Engineer: The target is a DUF2442 domain-containing protein from Bacteroidota, and its site is a stretch of beta strand with neighbouring helices and loops. The binder is a 72-residue minibinder.

Target sequence: MKIKNVWFDASNIYVVTDSGHTIGNPLEWFIRLKNATSEQREKFEIGPEGNSLHWEEIDEDLSLESLFDFKRELHYAKI

Starting binder: SEKEDFYAYAQSIAKRYEKYMPVKSIEEGEVEEEGERIYSVLYVFEAGYSLFVEINASPNPPEYFIIPKPLQ

Modelled complex:
Amino acid sequence: MKIKNVWFDASNIYVVTDSGHTIGNPLEWFIRLKNATSEQREKFEIGPEGNSLHWEEIDEDLSLESLFDFKRELHYAKI
Amino acid sequence: SEKEDFYAYAQSIAKRYEKYMPVKSIEEGEVEEEGERIYSVLYVFEAGYSLFVEINASPNPPEYFIIPKPLQ
Repeated sequence: MKIKNVWFDASNIYVVTDSGHTIGNPLEWFIRLKNATSEQREKFEIGPEGNSLHWEEIDEDLSLESLFDFKRELHYAKI
Repeated sequence: SEKEDFYAYAQSIAKRYEKYMPVKSIEEGEVEEEGERIYSVLYVFEAGYSLFVEINASPNPPEYFIIPKPLQ
């Protein structure tokens, strides 16, 4: 599964895969993306295996697997 | 079947959420006519969070949508 497209709206990052998936995650779940400007969010590079995103300017890295996991936001209040 | 496989997949995704908050409601939807095959499910969680999962099986390859939404 590889990243084909990435786009943003006011609330979410959306990733489109070569398997036909479109997956959204709230920007609120990623503190560095949340605090970034629209210009900074758009300055990403896709990793050499096509399954990761890298923002050098804001020092953020995301894997495609982590976008499907949803656990960053759901896990912060875990007991 | 294709429909059963989709709902099993959607449930596997939703279980990641159920680990931390109970499902309040589940609303399934389908369209099957004249080559249209669309299956969807909306999971609403007790904390006012939702997960929308859909397959549009009409095109080849199929299109999948997995959209979590905190209530805004």

Analyst: Every structure here is a model, and every binding outcome is computed from those models rather than measured. Initially, the binder's fourth strand pairs with the target, Y64 and I66 making backbone hydrogen bonds along target G20, T22 and G24. Binder Y49, in the third strand, rests on target W29, and the first helix adds contacts alongside.

Engineer: Compare each mutant with the incumbent, the best design so far. What is the predicted binding consequence of Y9I, F65L and I67K?

Analyst: Decline. Binder Y9 originally hydrogen-bonds to target H21, while F65 and I67 lie against target T22 and Y14. Isoleucine cannot make that bond, and lysine brings charge to a packing position. Either may hurt, but the mutant cannot be placed reliably.

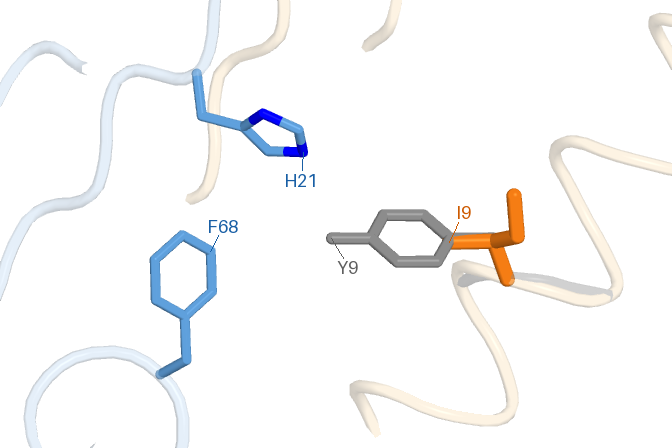
Y9I overlaid on the earlier pose near target H21 and F68, with the old side chain gray, the new orange and target residues blue. The close-ups each come from a single predicted structure, whose polar contacts are dashed; the text follows the consensus of the predictions, so the two can differ.

Engineer: True or false: R16F, Y64H and F65T change predicted binding very little.

Analyst: False; it deteriorates. Phenylalanine cannot reproduce the hydrogen bond from binder R16, in the helix, to the backbone of target F68. The strand mutations shrink side chains resting on target H21 and T22. With the mutant's position uncertain, the cause stays open.

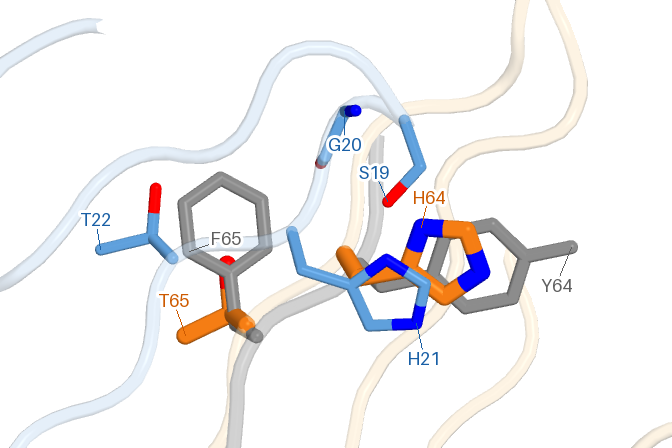
Y64H and F65T overlaid on the earlier pose, beside target S19 to T22.

Engineer: Judge Y20E with P68V: does predicted binding drop?

Analyst: No, it climbs sharply, and this becomes the incumbent. Binder P68 touches target G24, W29 and F70; valine hydrogen-bonds through its backbone to G24 and N12 and nestles against P26 and W29. Proline lacks a backbone NH, so replacing it plausibly extends the strand pairing. Helix position 20 also gains contact with target F70, so neither mutation earns sole credit.

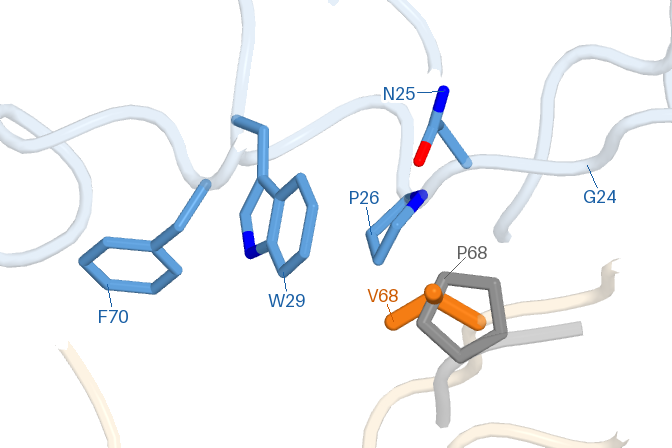
P68V with target G24, P26, W29 and F70.

Engineer: How do Y49E and Y64F affect the bound state?

Analyst: It is predicted to be greatly destabilised. In the incumbent, binder Y49 lies against target P26, E28 and W29 and hydrogen-bonds to the latter two. Glutamate trades all that for a salt bridge to target R72. Binder F64 keeps tyrosine's contacts, making position 49 the likelier cause.

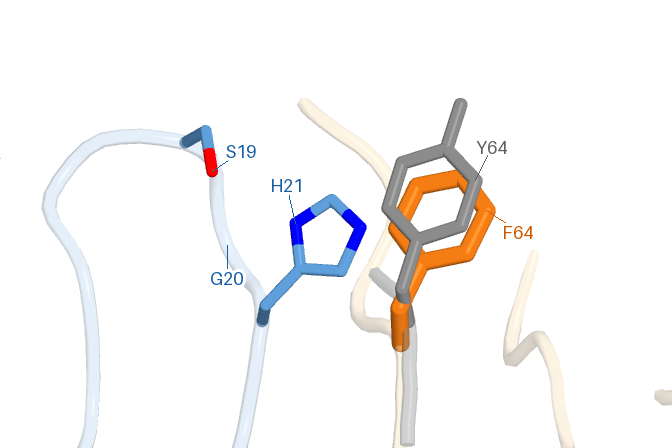
Y64F beside target S19, G20 and H21.

Engineer: After E20R, Y64I and P70D, does the binder attach better?

Analyst: No, about as before in the prediction, so the incumbent stays. Binder R20 adds a salt bridge to target E73, and I64 preserves the backbone pairing. Binder D70 gives up proline's contacts with target S11 and P26 and sits by the similarly charged E28. Gains and losses may cancel.

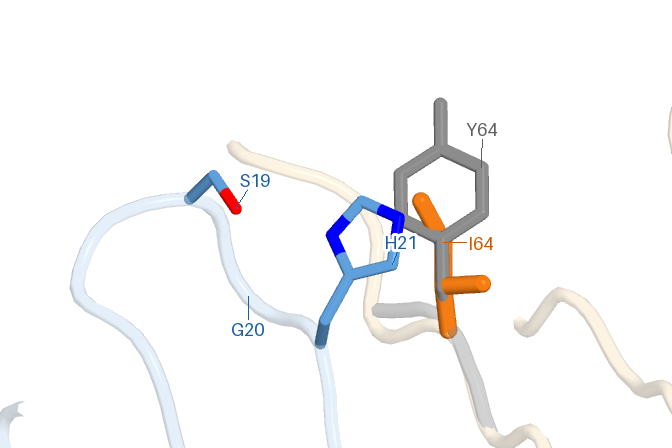
Y64I beside target S19, G20 and H21.

Engineer: Evaluate the effect of M21Y and Y49L on affinity.

Analyst: Predicted affinity decreases steeply. Binder M21, in a loop, touches target W29 and F70, whereas tyrosine finds no lasting contact. Binder L49 reaches only target W29 and has no hydroxyl for hydrogen bonding. Both mutations seem to loosen the cover around that tryptophan.

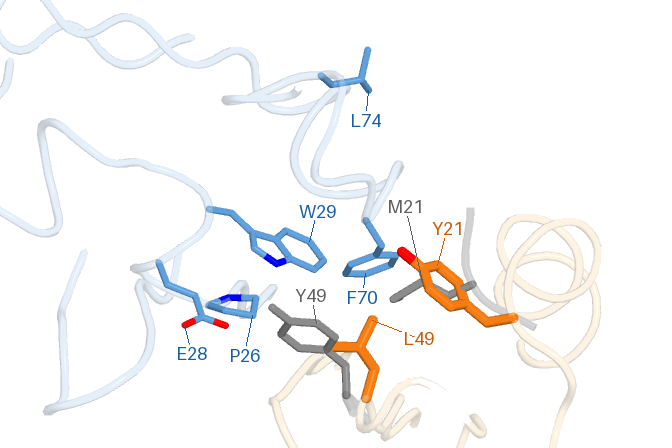
Y49L and M21Y with target P26, E28, W29 and F70.

Engineer: Give a verdict on the predicted binding consequence of I55E, E63D and V68I.

Analyst: Decline. Binder position 55 stays off the target, and 63 still only grazes target G20. Binder I68 keeps target G24 and W29 but loses P26 and the N12 bond. Its extra bulk may fit poorly, though a new charge at 55 could also disturb the binder's third strand.

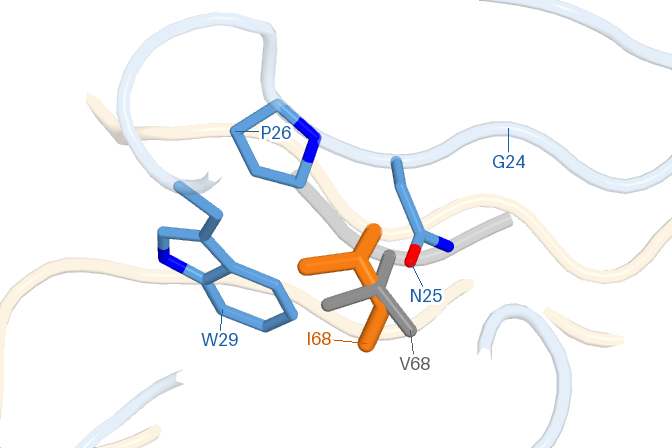
V68I with target G24, N25, P26 and W29.

Engineer: True or false: E20Y, E28K and P70K on the binder change predicted binding very little.

Analyst: False; it improves, and all three enter the incumbent. Binder K70 exchanges proline's contacts for a salt bridge with target E28. The restored Y20 leans on target K71 and R72, where glutamate met F70. Binder K28, in the first strand, has no steady target contact. Either new interaction could contribute.

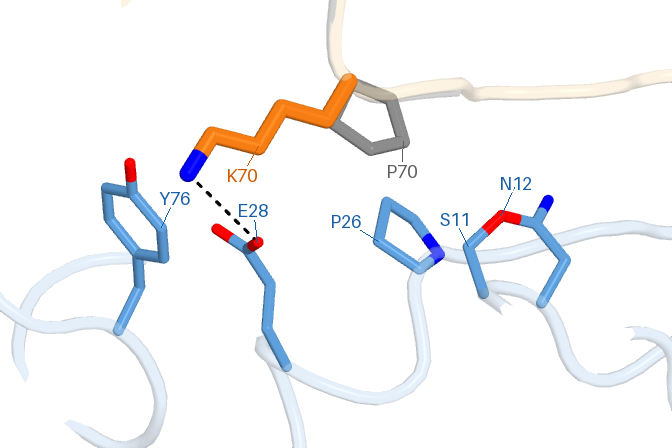
P70K with target S11, P26 and E28.

Engineer: Judge F65H with K70P: does predicted binding drop?

Analyst: No, it holds steady, and the incumbent stays. Binder H65 still touches target T22. Proline loses the salt bridge but recovers target S11 and P26, suggesting that the bridge is replaceable.

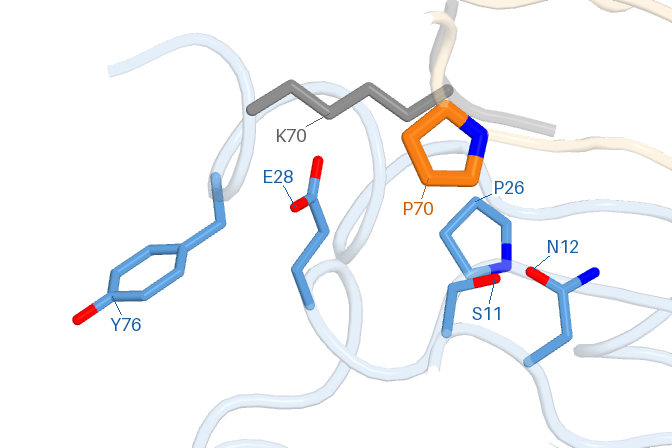
K70P with target S11, P26 and E28.

Engineer: What do Y64E, F65V and I66V do to the bound state?

Analyst: The modelled state is strongly destabilised. Their backbone pairing survives, and binder E64 adds a hydrogen bond to target H21. But the shorter V66 no longer reaches target F68, and binder positions 67, 68 and 70 lose contacts too. The paired strand apparently needs side-chain packing as well.

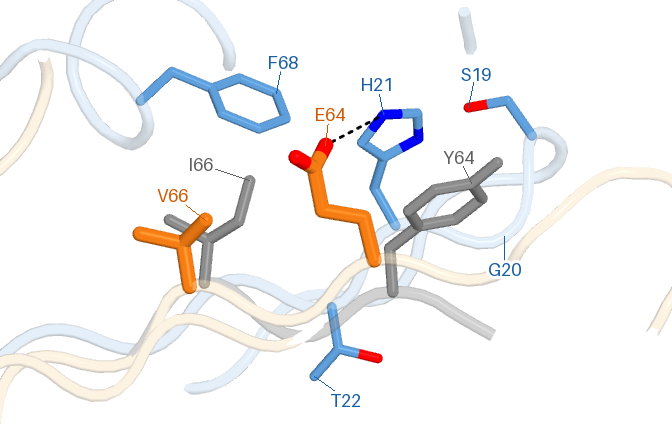
I66V and Y64E with target G20, H21, T22 and F68.

Engineer: Evaluate E18M, E30A and K69R for affinity.

Analyst: There is no discernible predicted effect, and none is kept. Binder positions 18 and 30 do not engage the target before or after. Binder R69 turns a glancing contact with target Y14 into a hydrogen bond, without evident benefit.

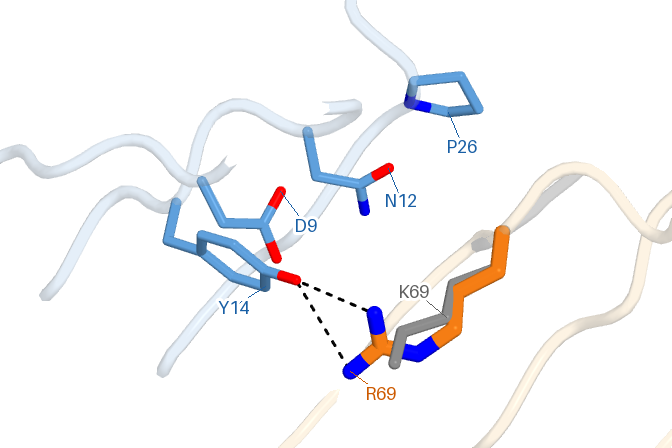
K69R with target D9, N12, Y14 and P26.

Engineer: What is predicted for binding with Y9R, I67T and V68N?

Analyst: Decline, and a large one. Binder I67 spans target Y14, T22 and G24, while the smaller, polar threonine keeps only G24. Binder R9 loses a faint contact with target H21. Binder N68 retains valine's contacts and adds a hydrogen bond to target N25, but its amide may be costly to bury beside P26 and W29.

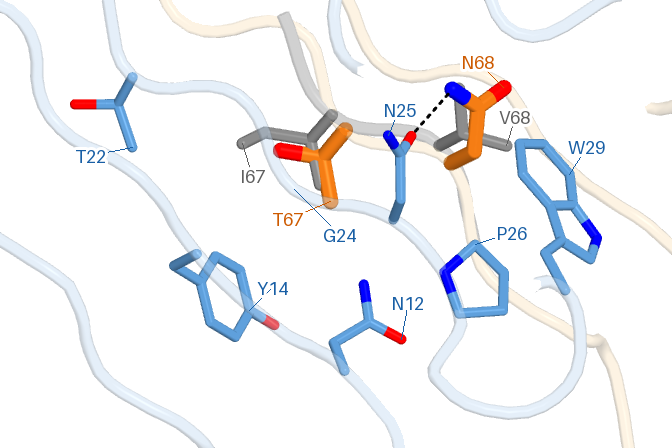
V68N and I67T with target Y14, T22, G24, N25 and W29.

Engineer: True or false: Y49L and K70E change predicted binding very little.

Analyst: False; it deteriorates badly. Leucine again keeps only target W29, losing tyrosine's hydrogen bonds. Binder E70 hydrogen-bonds to target Y76 but replaces attraction to target E28 with a like charge. Both mutations may contribute.

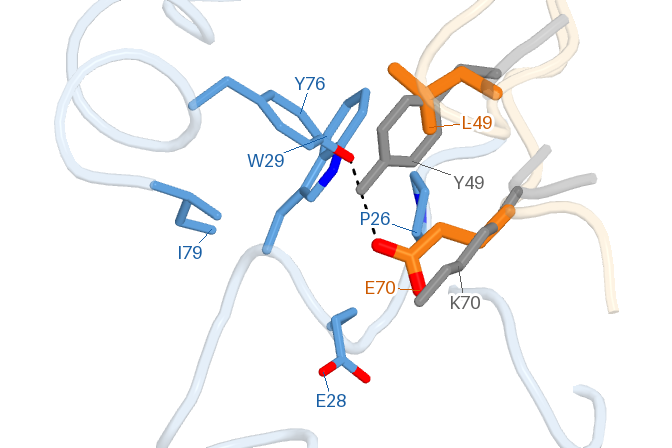
Y49L and K70E with target P26, E28, W29 and Y76.

Engineer: Judge Y17F, Y20N and V68I: does predicted binding drop?

Analyst: Yes, it drops. In the helix, the short N20 loses tyrosine's hold on target K71 and R72. Binder F17 and I68 keep their predecessors' contacts, including target W29, and add target F70. That points tentatively to position 20, though extra contact need not mean a better fit.

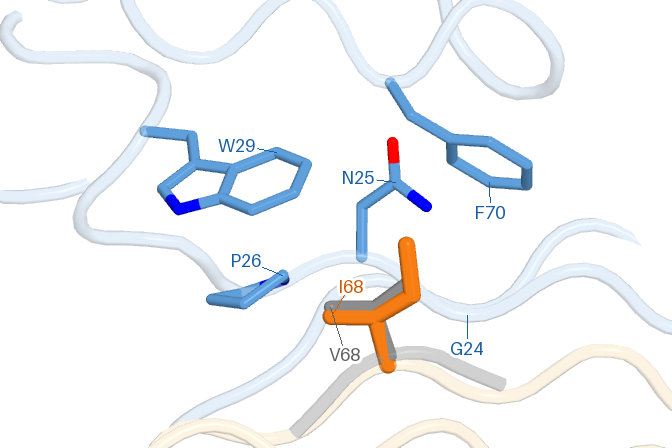
V68I with target G24, P26, W29 and F70.

Engineer: Characterise the impact of Y9Q, Y20F and I67Q on the bound state.

Analyst: It is computed to be much less stable. Binder Q67 hydrogen-bonds to target Y14 but leaves T22, and binder V68 loses its bond to target N12. Binder F20 swaps target R72 for F70, and Q9 no longer brushes target H21. As with threonine, polarity at 67 is a plausible culprit.

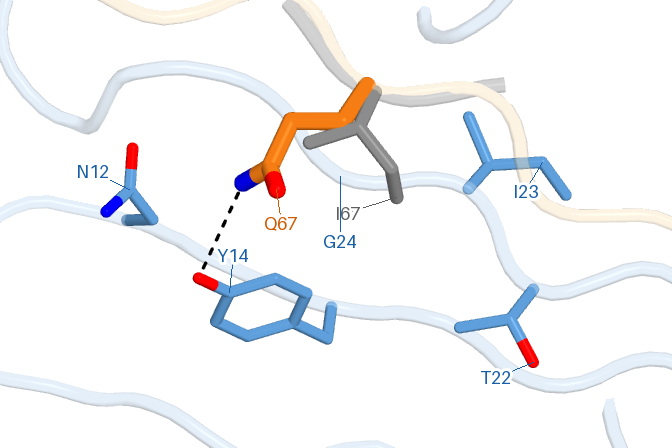
I67Q with target N12, Y14, T22 and G24.

Engineer: Does the binder attach better after A47F, E63Y and V68H?

Analyst: No, it is predicted to attach less well. Binder F47, in a loop, stays clear of the target, and Y63 settles against target G20. Histidine keeps valine's contacts, yet target W29 loses its contact with binder Y17 and its hydrogen bond with binder Y49. The larger ring may displace those neighbours.

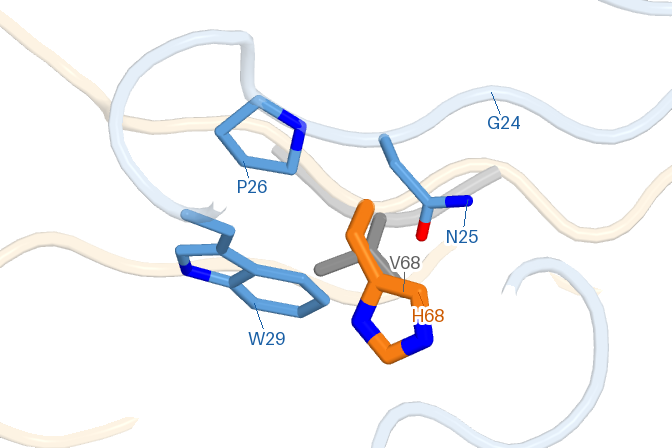
V68H with target G24, N25, P26 and W29.

Engineer: Evaluate how Y17F, A47D and V68A affect affinity.

Analyst: Expected affinity decreases. Binder D47 gains a salt bridge to target R72, and F17 and A68 both add target F70. However, binder Y49 stops packing against target E28, and K70 loses its salt bridge there. The binder may shift unfavourably, but the contacts do not settle why.

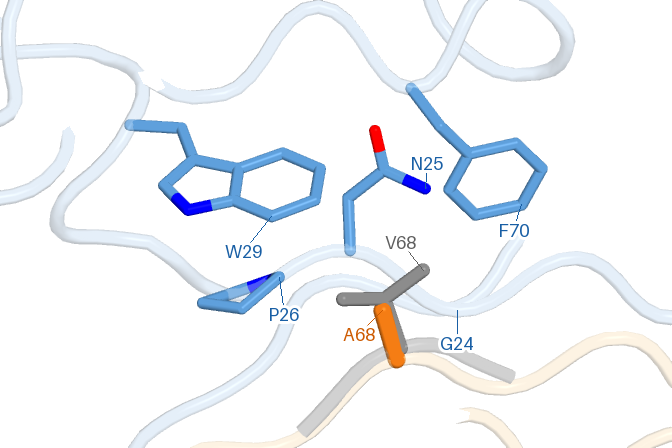
V68A with target G24, P26, W29 and F70.

Engineer: Sum up predicted binding after R16T, A47G and K70E.

Analyst: Decline. Binder position 16 remains marginal, and 47 remains out of contact. Binder E70 faces target E28 with a like charge, and Y49 loses its packing there. Repulsion may contribute, although the earlier mutant carrying D70 holds level, and glycine could also loosen the loop.

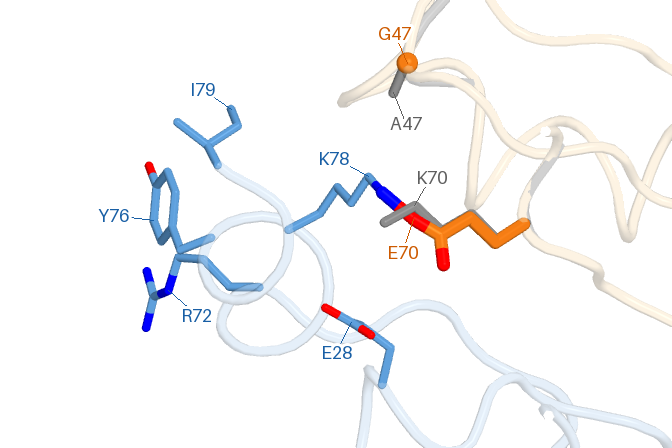
K70E and A47G with target E28, R72 and Y76.

Engineer: Which design is best overall?

Analyst: The incumbent carrying binder mutations E28K, P68V and P70K, with position 20 back to tyrosine. It is predicted to bind far better than the start, and its interface is modelled with confidence.

Final binder: SEKEDFYAYAQSIAKRYEKYMPVKSIEKGEVEEEGERIYSVLYVFEAGYSLFVEINASPNPPEYFIIVKKLQ

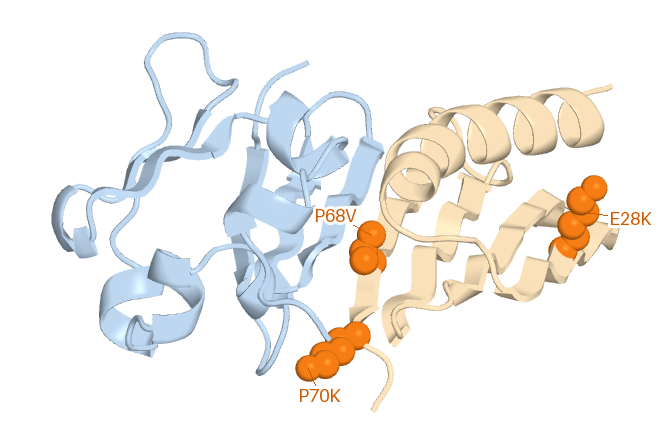
The final complex, with the target pale blue, the binder pale orange and side chains that differ from the start as orange spheres.

Engineer: What does this target want from a binder?

Analyst: The predictions favour a strand whose positions 64, 66 and 68 pair with the backbone of target G20, T22 and G24. Because the mutations come in groups, side-chain preferences are inferences. Isoleucine suits 66 and 67, against target F68 and Y14, and compact, nonpolar valine suits 68, against target P26 and W29. Position 64 can accommodate isoleucine, and 65 histidine.

Around that strand, they favour binder Y49, which both packs and hydrogen-bonds at target E28 and W29, supported by binder Y17 and M21. Position 20 seems to suit a side chain long enough to reach the target, such as tyrosine. At 70, either lysine facing target E28 or proline against target P26 serves.

They argue against replacing binder Y49, shrinking 64 to 66 together, polar residues at 67, proline at 68 and glutamate at 70. An added hydrogen bond or salt bridge often fails to rescue predicted binding when existing packing is lost.